# Mutating a minibinder against a PPM-type phosphatase domain-containing protein

The target is a PPM-type phosphatase domain-containing protein from Streptomycetaceae.

Target sequence: MGIDLQLHDSRPHWPSRRSTRRPTLVRESHKHGEALAQLIAKLPSNTSGKLWMVDPYNDTVFNEQEAEAALREIPDLLDRCTDDSQAEAVRDLTAFLEDCATTPGSYLVFVGD

Starting binder sequence: GEAELEARVKELAQPEKEKFLAEARASGKQTAAGFVEIDFEFEGRELYLEQDLDLKFAPDGTAYFWINYKVENEDDEVVFYMLENMVVN

Co-folded model of the target and the binder:
């Protein structure tokens, strides 16, 4: 029913063959999942949106570079908000994107249904 | 140099991009994700390419690709990054 957020300090799902460290959850957010899903569903199917790539029915994984690309889309996402619940979801997402973009080796997981 | 490393990375990655796209089309799913690791030698150095692939089909059938390339050396230091966004019909 929504998209939850998880920040990991190593690759989830497909660990690198060279890494011996298991994926480690650092932080997660469950509170804004419905509002975030509503916003993602409204994004136009245009040519280059990184947030548009998020799959509400599966996990989507961003590394630090992808998080940085998605941060450039936040002003547009804020403009699309229709209530305070959605605005709070965007602020929460922004914090996760900023943490991921500034932490080498980290991954942001969008946990879909 | 870096330009030569980029060219080598693109050359190594091309078959995996084609394979991933073909598999994504065959799946019938709207989205696809993949992860590929390629070990290679460059200018006497052992390097490790990690390629993250994400693809989503628009309603009109156009495929939107995001591909991240990260190359590390034996000390796990990143020596090359590239993020590619492309459209495939």
């Amino acid at each position: 029913m929504g998209i939850d957020l998880q920040l990991h300090d190593s690759r989830p799902h497909w660990p690198s063959r060279r890494s011996t460290r298991r994926p480690t959850l650092v932080r997660e957010s469950h509170k804004h999942g419905e509002a975030l899903a509503q916003l993602i569903a409204k994004l136009p199917s245009n040519t280059s949106g990184k947030l548009w790539m998020v799959d509400p029915y599966n996990d989507t994984v961003f590394n630090e570079q992808e998080a940085e690309a998605a941060l450039r889309e936040i002003p547009d996402l804020l403009d699309r908000c229709t209530d305070d619940s959605q605005a709070e979801a965007v602020r929460d997402l922004t914090a996760f994107l900023e943490d991921c973009a500034t932490t080498p080796g980290s991954y942001l997981v969008f946990v879909g249904d | 140099g870096e330009a030569e490393l980029e060219a080598r990375v693109k050359e190594l990655a091309q078959p995996e991009k084609e394979k991933f796209l073909a598999e994504a089309r065959a799946s019938g799913k709207q989205t696809a994700a993949g992860f590929v690791e390629i070990d290679f030698e460059f200018e006497g150095r052992e390097l490790y390419l990690e390629q993250d692939l994400d693809l989503k089909f628009a309603p009109d059938g156009t495929a939107y690709f995001w591909i991240n390339y990260k190359v590390e050396n034996e000390d796990d230091e990143v020596v090359f990054y590239m993020l590619e966004n492309m459209v495939v019909n």

Every structure and change in binding described here is a computed prediction, not a measurement.

## Glutamate 37 to threonine, isoleucine 38 to aspartate

Q: On the binder's first strand, Glu37 hydrogen-bonds to target Ser16 and forms a salt bridge with target Arg17, while Ile38 makes no lasting contact. What do threonine and aspartate do here?

A: Predicted affinity is about unchanged, so the starting binder remains the working design. Thr37 only grazes Arg17, and binder Asp39 also loses its salt bridge to that arginine. New contacts, including a hydrogen bond from binder Glu50 to target Tyr107, may compensate.

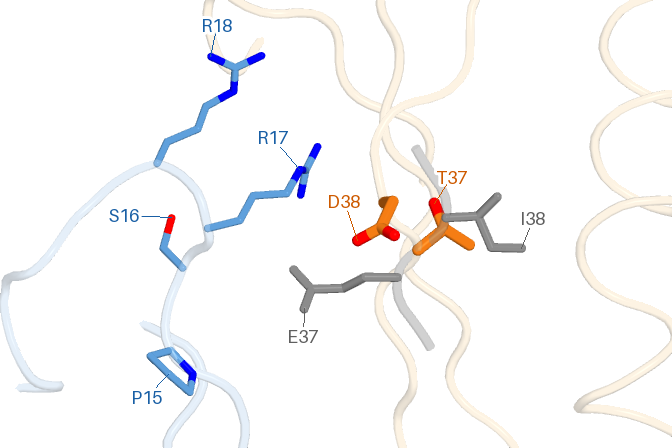
Glutamate 37 to threonine and isoleucine 38 to aspartate, with old side chains gray, new ones orange, and target residues, including Ser16 and Arg17, blue. Each close-up shows one of several predicted models, with close polar atoms joined by dashes; only those that persist from model to model count as bonds in the text.

## Phenylalanine 35 to tryptophan, tyrosine 81 to arginine

Q: Binder Phe35, on the first strand, rests against target Arg11 and Trp14. Fourth-strand Tyr81 hydrogen-bonds to target Glu64 and touches Gln65. How do tryptophan and arginine compare?

A: This mutant is predicted to bind far more weakly and is dropped. It has no reliable modelled placement. The larger ring may crowd the target loop, but either mutation could be responsible.

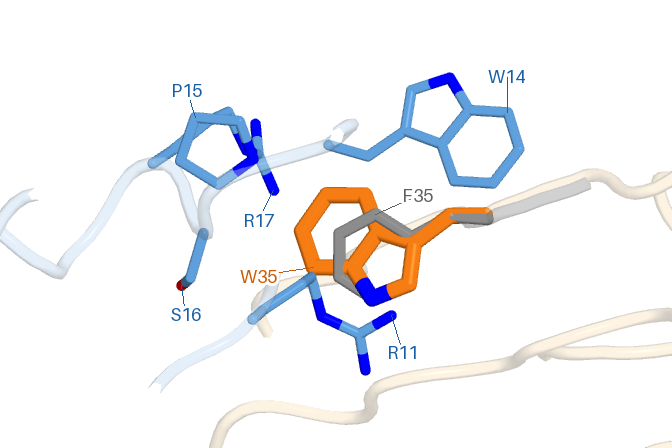
Phenylalanine 35 to tryptophan, overlaid on the working design's pose near target Arg11 and Trp14.

## Glutamate 37 to threonine, isoleucine 38 to valine

Q: Threonine again replaces the binder glutamate that holds target Ser16 and Arg17. What if its noncontacting neighbour becomes valine?

A: Predicted affinity decreases, and the working design stands. The bound arrangement is uncertain, so contacts cannot explain why Thr37 fares worse beside valine than beside aspartate.

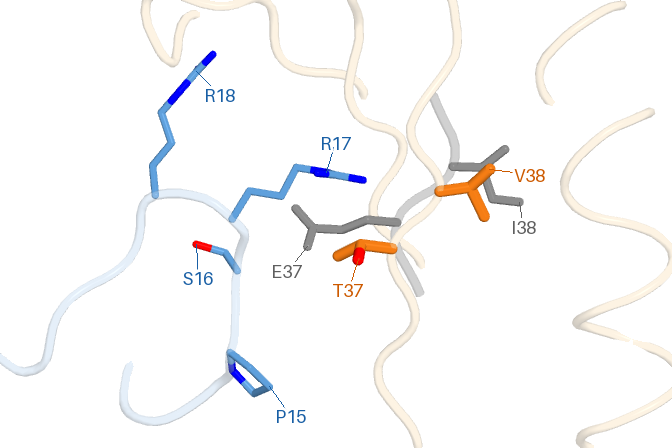
Glutamate 37 to threonine and isoleucine 38 to valine, beside target Ser16 and Arg17.

## Leucine 83 to tyrosine, valine 87 to leucine

Q: On the binder's fourth strand, Leu83 lies against target helix residues Gln65 and Glu66, and Val87 brushes target Thr47. What follows from enlarging both?

A: The pair is predicted to impair binding and is set aside. No dependable complex emerges, though one possibility is that tyrosine is too bulky to sit against the helix.

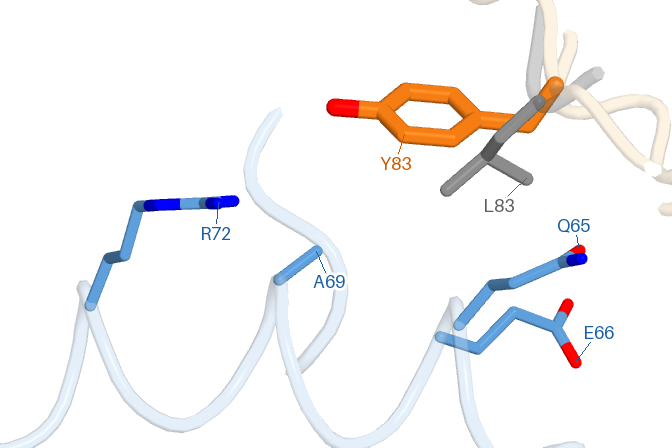
Leucine 83 to tyrosine, near target Gln65 and Glu66.

## Phenylalanine 35 to leucine, tryptophan 66 to aspartate

Q: Binder Phe35 touches target Arg11 and Trp14, while third-strand Trp66 covers target Ser48, Lys50, Met53 and Ala69. What happens when both aromatic side chains go?

A: Predicted affinity falls steeply, with no clear docking position, and neither mutation is kept. A small, charged aspartate probably cannot replace tryptophan's broad packing surface, although Leu35 may contribute to the loss.

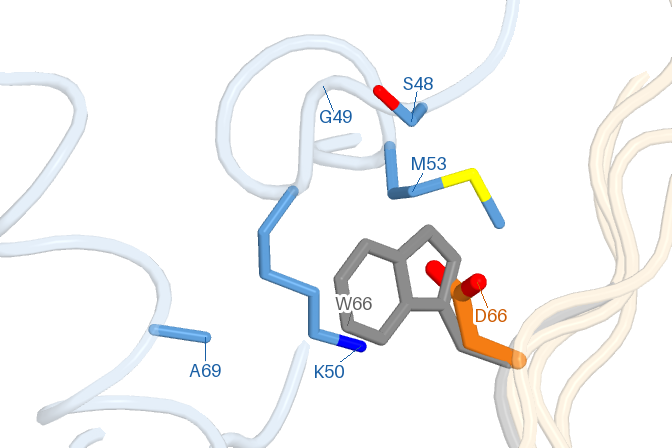
Tryptophan 66 to aspartate, overlaid on the working design's pose near target Lys50 and Met53.

## Phenylalanine 35 to aspartate, glutamate 50 to glutamine

Q: Binder Phe35 leans on target Arg11, which also forms a salt bridge with Glu50 on the binder's second strand. Glu50 additionally hydrogen-bonds to target Ser16. What if the negative charge moves from position 50 to 35?

A: Binding is predicted to stay much the same, and the working design is retained. Asp35 still touches target Trp14, while Gln50 scarcely reaches Arg11. Keeping an acid near this arginine-rich loop may offset the lost contacts.

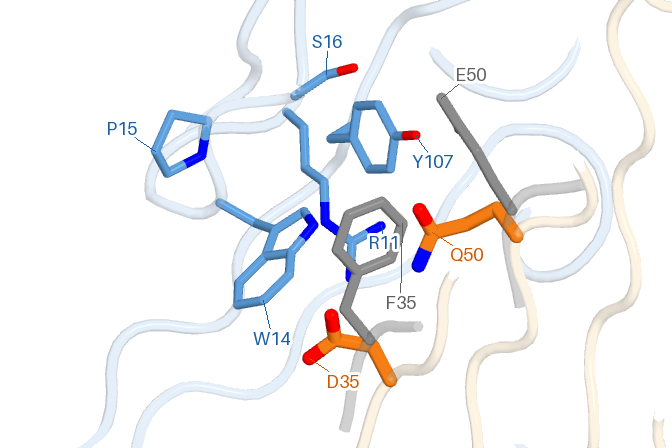
Phenylalanine 35 to aspartate and glutamate 50 to glutamine, near target Arg11 and Trp14.

## Glutamate 72 to lysine, tyrosine 81 to alanine

Q: On the binder's third strand, Glu72 pairs with target Arg18, while binder Tyr81 contacts target Glu64 and Gln65. What comes of reversing the charge and removing the ring?

A: The mutant is predicted to bind far more tightly and becomes the working design. Lys72 has no stable target partner, Ala81 only skims Gln65, and binder Asp76 loses its salt bridge to Arg18. However, binder Lys70 now pairs with Glu64, and binder Asn68 shifts a hydrogen bond from Gln65 to target Glu66. Removing the ring may let the sheet settle against this helix, though neither mutation is tested alone.

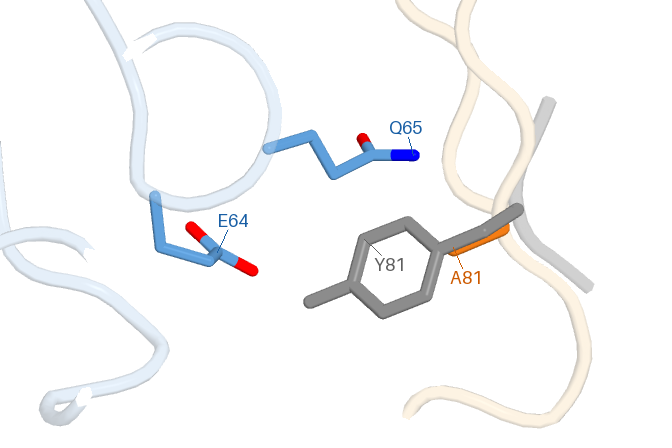
Tyrosine 81 to alanine, beside target Glu64 and Gln65.

## Glutamate 50 to aspartate, alanine 58 to glycine

Q: On the binder's second strand, Glu50 pairs with target Arg11, and Ala58 lightly touches target Ser45 and Trp52. Does shortening both matter?

A: Weaker binding is predicted, so both mutations are discarded. Asp50 loses the salt bridge, presumably through shorter reach, and Gly58 no longer meets Trp52. Since the earlier Gln50 mutant tolerates losing that bridge, glycine's tendency to loosen strands may also matter.

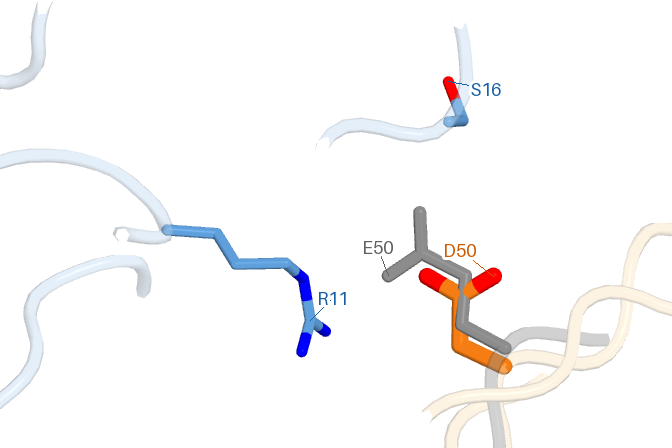
Glutamate 50 to aspartate, near target Arg11 and Ser16.

## Phenylalanine 35 to isoleucine, aspartate 76 to alanine

Q: Binder Phe35 now contacts target Arg11, Trp14 and Ser16, while Asp76, in a binder loop, hardly reaches target Arg18. How do isoleucine and alanine fare?

A: Predicted affinity decreases sharply, and the working design stays. No trustworthy complex shows why. Branched isoleucine may fit the target loop poorly, or Asp76 may help shape the binder's own turn.

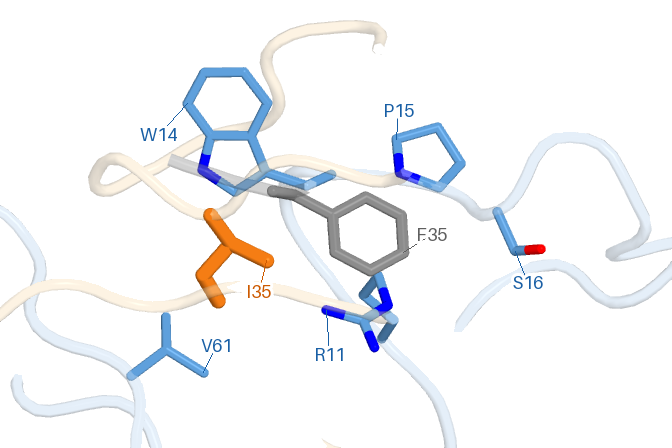
Phenylalanine 35 to isoleucine, overlaid on the working design's pose near target Arg11 and Trp14.

## Tyrosine 64 to alanine, methionine 82 to leucine

Q: Tyr64, on the binder's third strand, rests on target Trp52. The backbone of fourth-strand Met82 hydrogen-bonds to target Gln65. What do alanine and leucine change?

A: They are predicted to improve binding, and both join the working design. Ala64 nestles against target Thr47 and Trp52, and binder Ala58 now also packs against Trp52. Leu82 only brushes Gln65, and binder Asp54 loses its salt bridge to target Lys50. A smaller residue at 64 plausibly lets Trp52 approach the sheet, but Leu82 may share the credit.

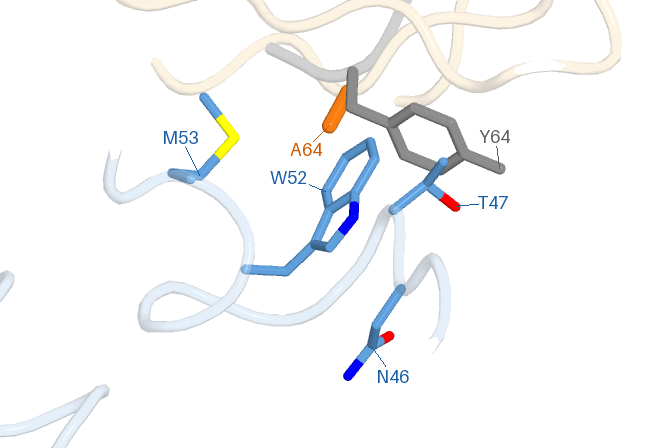
Tyrosine 64 to alanine, beside target Thr47 and Trp52.

## Alanine 64 to asparagine, asparagine 68 to valine

Q: Along the binder's third strand, Ala64 touches target Thr47 and Trp52, and Asn68 hydrogen-bonds to target Asn63 and Gln65. What if the first turns polar and the second nonpolar?

A: Much weaker binding is predicted, without a convincing placement, and the mutant is dropped. Valine's side chain cannot make those hydrogen bonds, a likely cost, and Asn64 may also crowd Trp52.

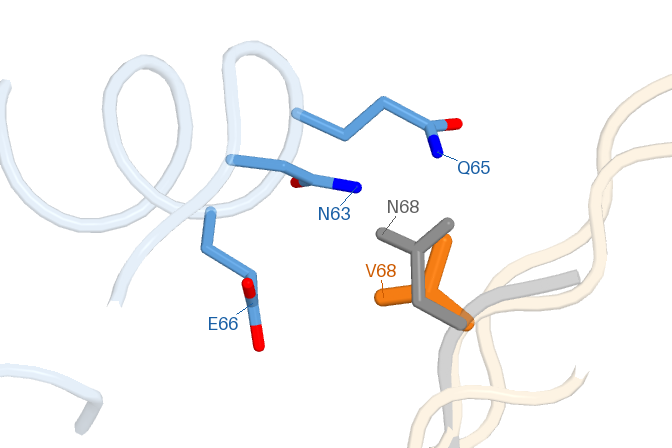
Asparagine 68 to valine, overlaid on the working design's pose near target Asn63 and Gln65.

## Tyrosine 48 to leucine, leucine 55 to isoleucine

Q: On the binder's second strand, Tyr48 lies against target Arg18, and Leu55 grazes target Met53. How do leucine and isoleucine compare?

A: Predicted affinity holds roughly steady, and neither is adopted. Both contacts persist, suggesting that packing against Arg18 does not require an aromatic ring.

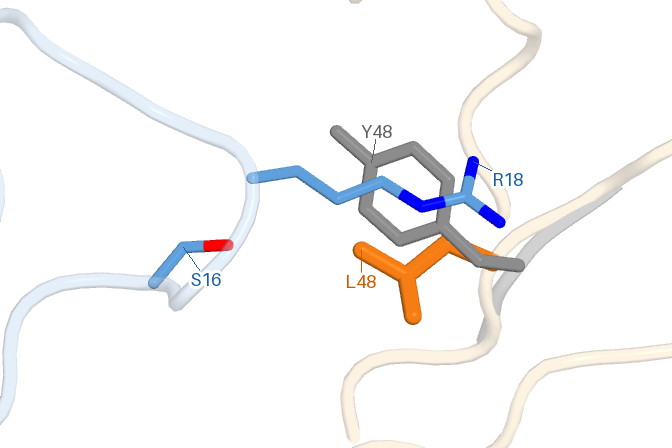
Tyrosine 48 to leucine, near target Ser16 and Arg18.

## Phenylalanine 57 to methionine, alanine 64 to serine

Q: Binder Phe57, on the second strand, skims target Trp52, while binder Ala64 sits against target Thr47 and Trp52. What do methionine and serine bring?

A: The mutant is predicted to bind about equally well, leaving the working design unchanged. Met57 remains peripheral. Ser64 keeps the packing and adds a hydrogen bond to Thr47's backbone, which may merely repay the cost of taking its hydroxyl out of water.

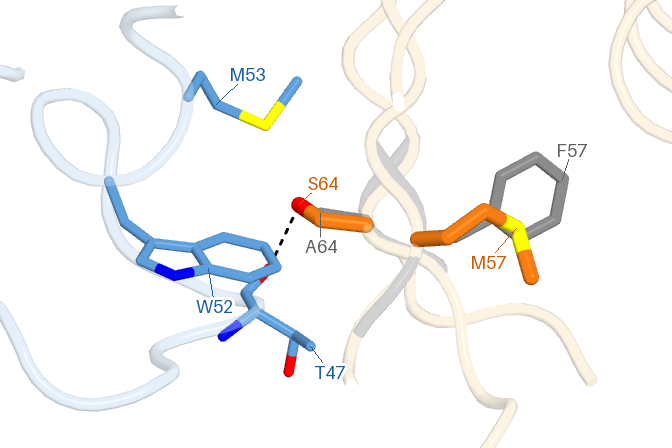
Alanine 64 to serine and phenylalanine 57 to methionine, near target Thr47 and Trp52.

## Leucine 82 to isoleucine, leucine 83 to arginine

Q: Binder Leu82 lightly touches target Gln65, and its neighbour Leu83 packs against target Gln65 and Glu66. What results from isoleucine at 82 and a positive charge at 83?

A: The pair is predicted to impair binding severely and is rejected. Ile82 makes the same slight contact. Arg83 hydrogen-bonds to the Gln65 backbone but loses leucine's packing and lies near target Arg72, so charge repulsion probably contributes.

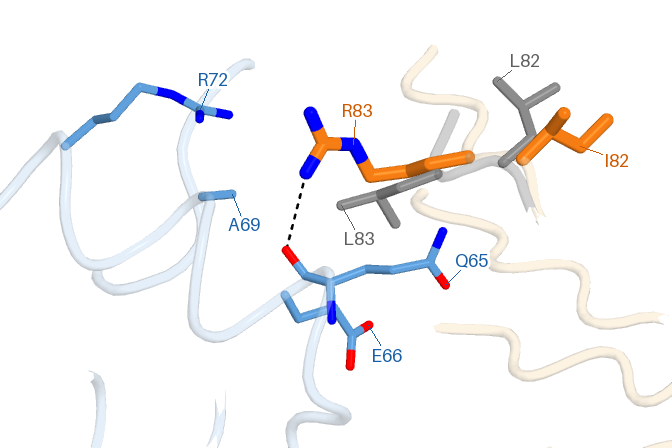
Leucine 83 to arginine and leucine 82 to isoleucine, near target Gln65, Glu66 and Arg72.

## Tyrosine 48 to glutamate, glutamate 50 to threonine

Q: Binder Tyr48 rests on target Arg18, and binder Glu50 pairs with target Arg11. What if the acid moves to position 48, leaving threonine at 50?

A: Predicted affinity drops, so the working design stands. Neither new residue holds a target contact, and binder Ala33 parts from target Trp14. The relocated acid apparently replaces neither the packing nor the salt bridge.

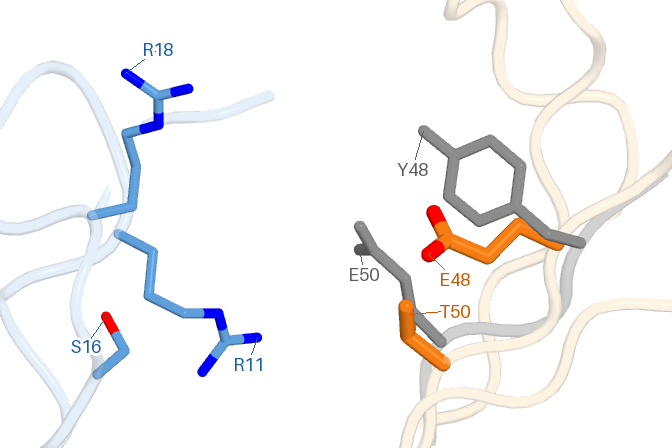
Tyrosine 48 to glutamate and glutamate 50 to threonine, near target Arg11 and Arg18.

## Aspartate 54 to serine, asparagine 68 to serine

Q: Asp54, on the binder's second strand, lies near target Glu66, and binder Asn68 hydrogen-bonds to target Asn63 and Gln65. What do two serines do?

A: Predicted affinity increases, and both enter the working design. Ser68 preserves both hydrogen bonds, Ser54 lightly touches target Lys50, Met53 and Glu66, and the backbone of binder Glu37 gains a hydrogen bond to target Arg17. Relief of repulsion between Asp54 and Glu66 is a plausible cause, though the mutations are not separated.

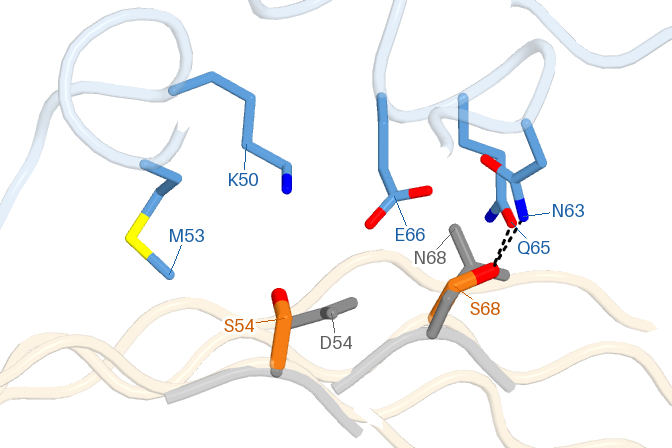
Asparagine 68 to serine and aspartate 54 to serine, near target Asn63, Gln65 and Glu66.

## What this target wants from a binder

The best design of the series carries Ser54, Ala64, Ser68, Lys72, Ala81 and Leu82, and is predicted to bind far more tightly than the start.

Final sequence: GEAELEARVKELAQPEKEKFLAEARASGKQTAAGFVEIDFEFEGRELYLEQDLSLKFAPDGTAAFWISYKVKNEDDEVVFALLENMVVN

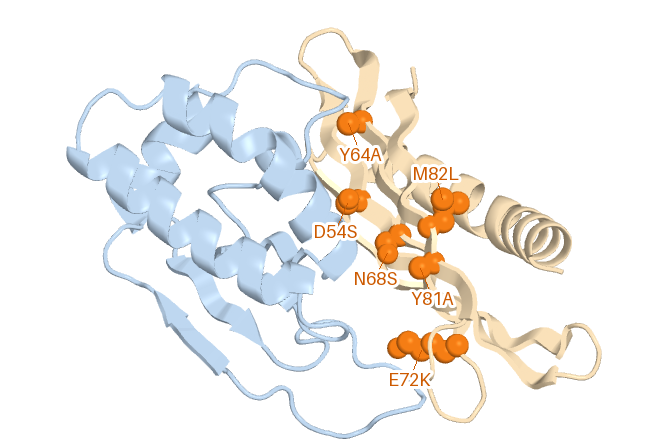
The whole final complex, with the target pale blue, the binder pale orange, and side chains that differ from the start as orange spheres.

Along the target's arginine-rich loop, the predictions favor acids and packing: binder Glu37 and Asp39 meet target Arg17, binder Glu50 and Asp52 meet target Arg11, and binder Phe35 rests on target Trp14. Some paired mutations tolerate losing part of this network. Either tyrosine or leucine at binder position 48 suits target Arg18.

Around target Trp52 and Met53, the favored binder keeps Lys56, Ala58 and broad Trp66, with a small residue at 64. Facing target Asn63 to Glu66, it offers a neutral residue at 54, a small hydrogen-bonding one at 68, lysine at 70, alanine at 81 and leucine at 83.

The predictions disfavor binders with tryptophan, leucine or isoleucine at 35, aspartate or threonine at 50, aspartate at 66, valine at 68, or tyrosine or arginine at 83. Because every mutant carries two mutations, each single-position preference remains an inference.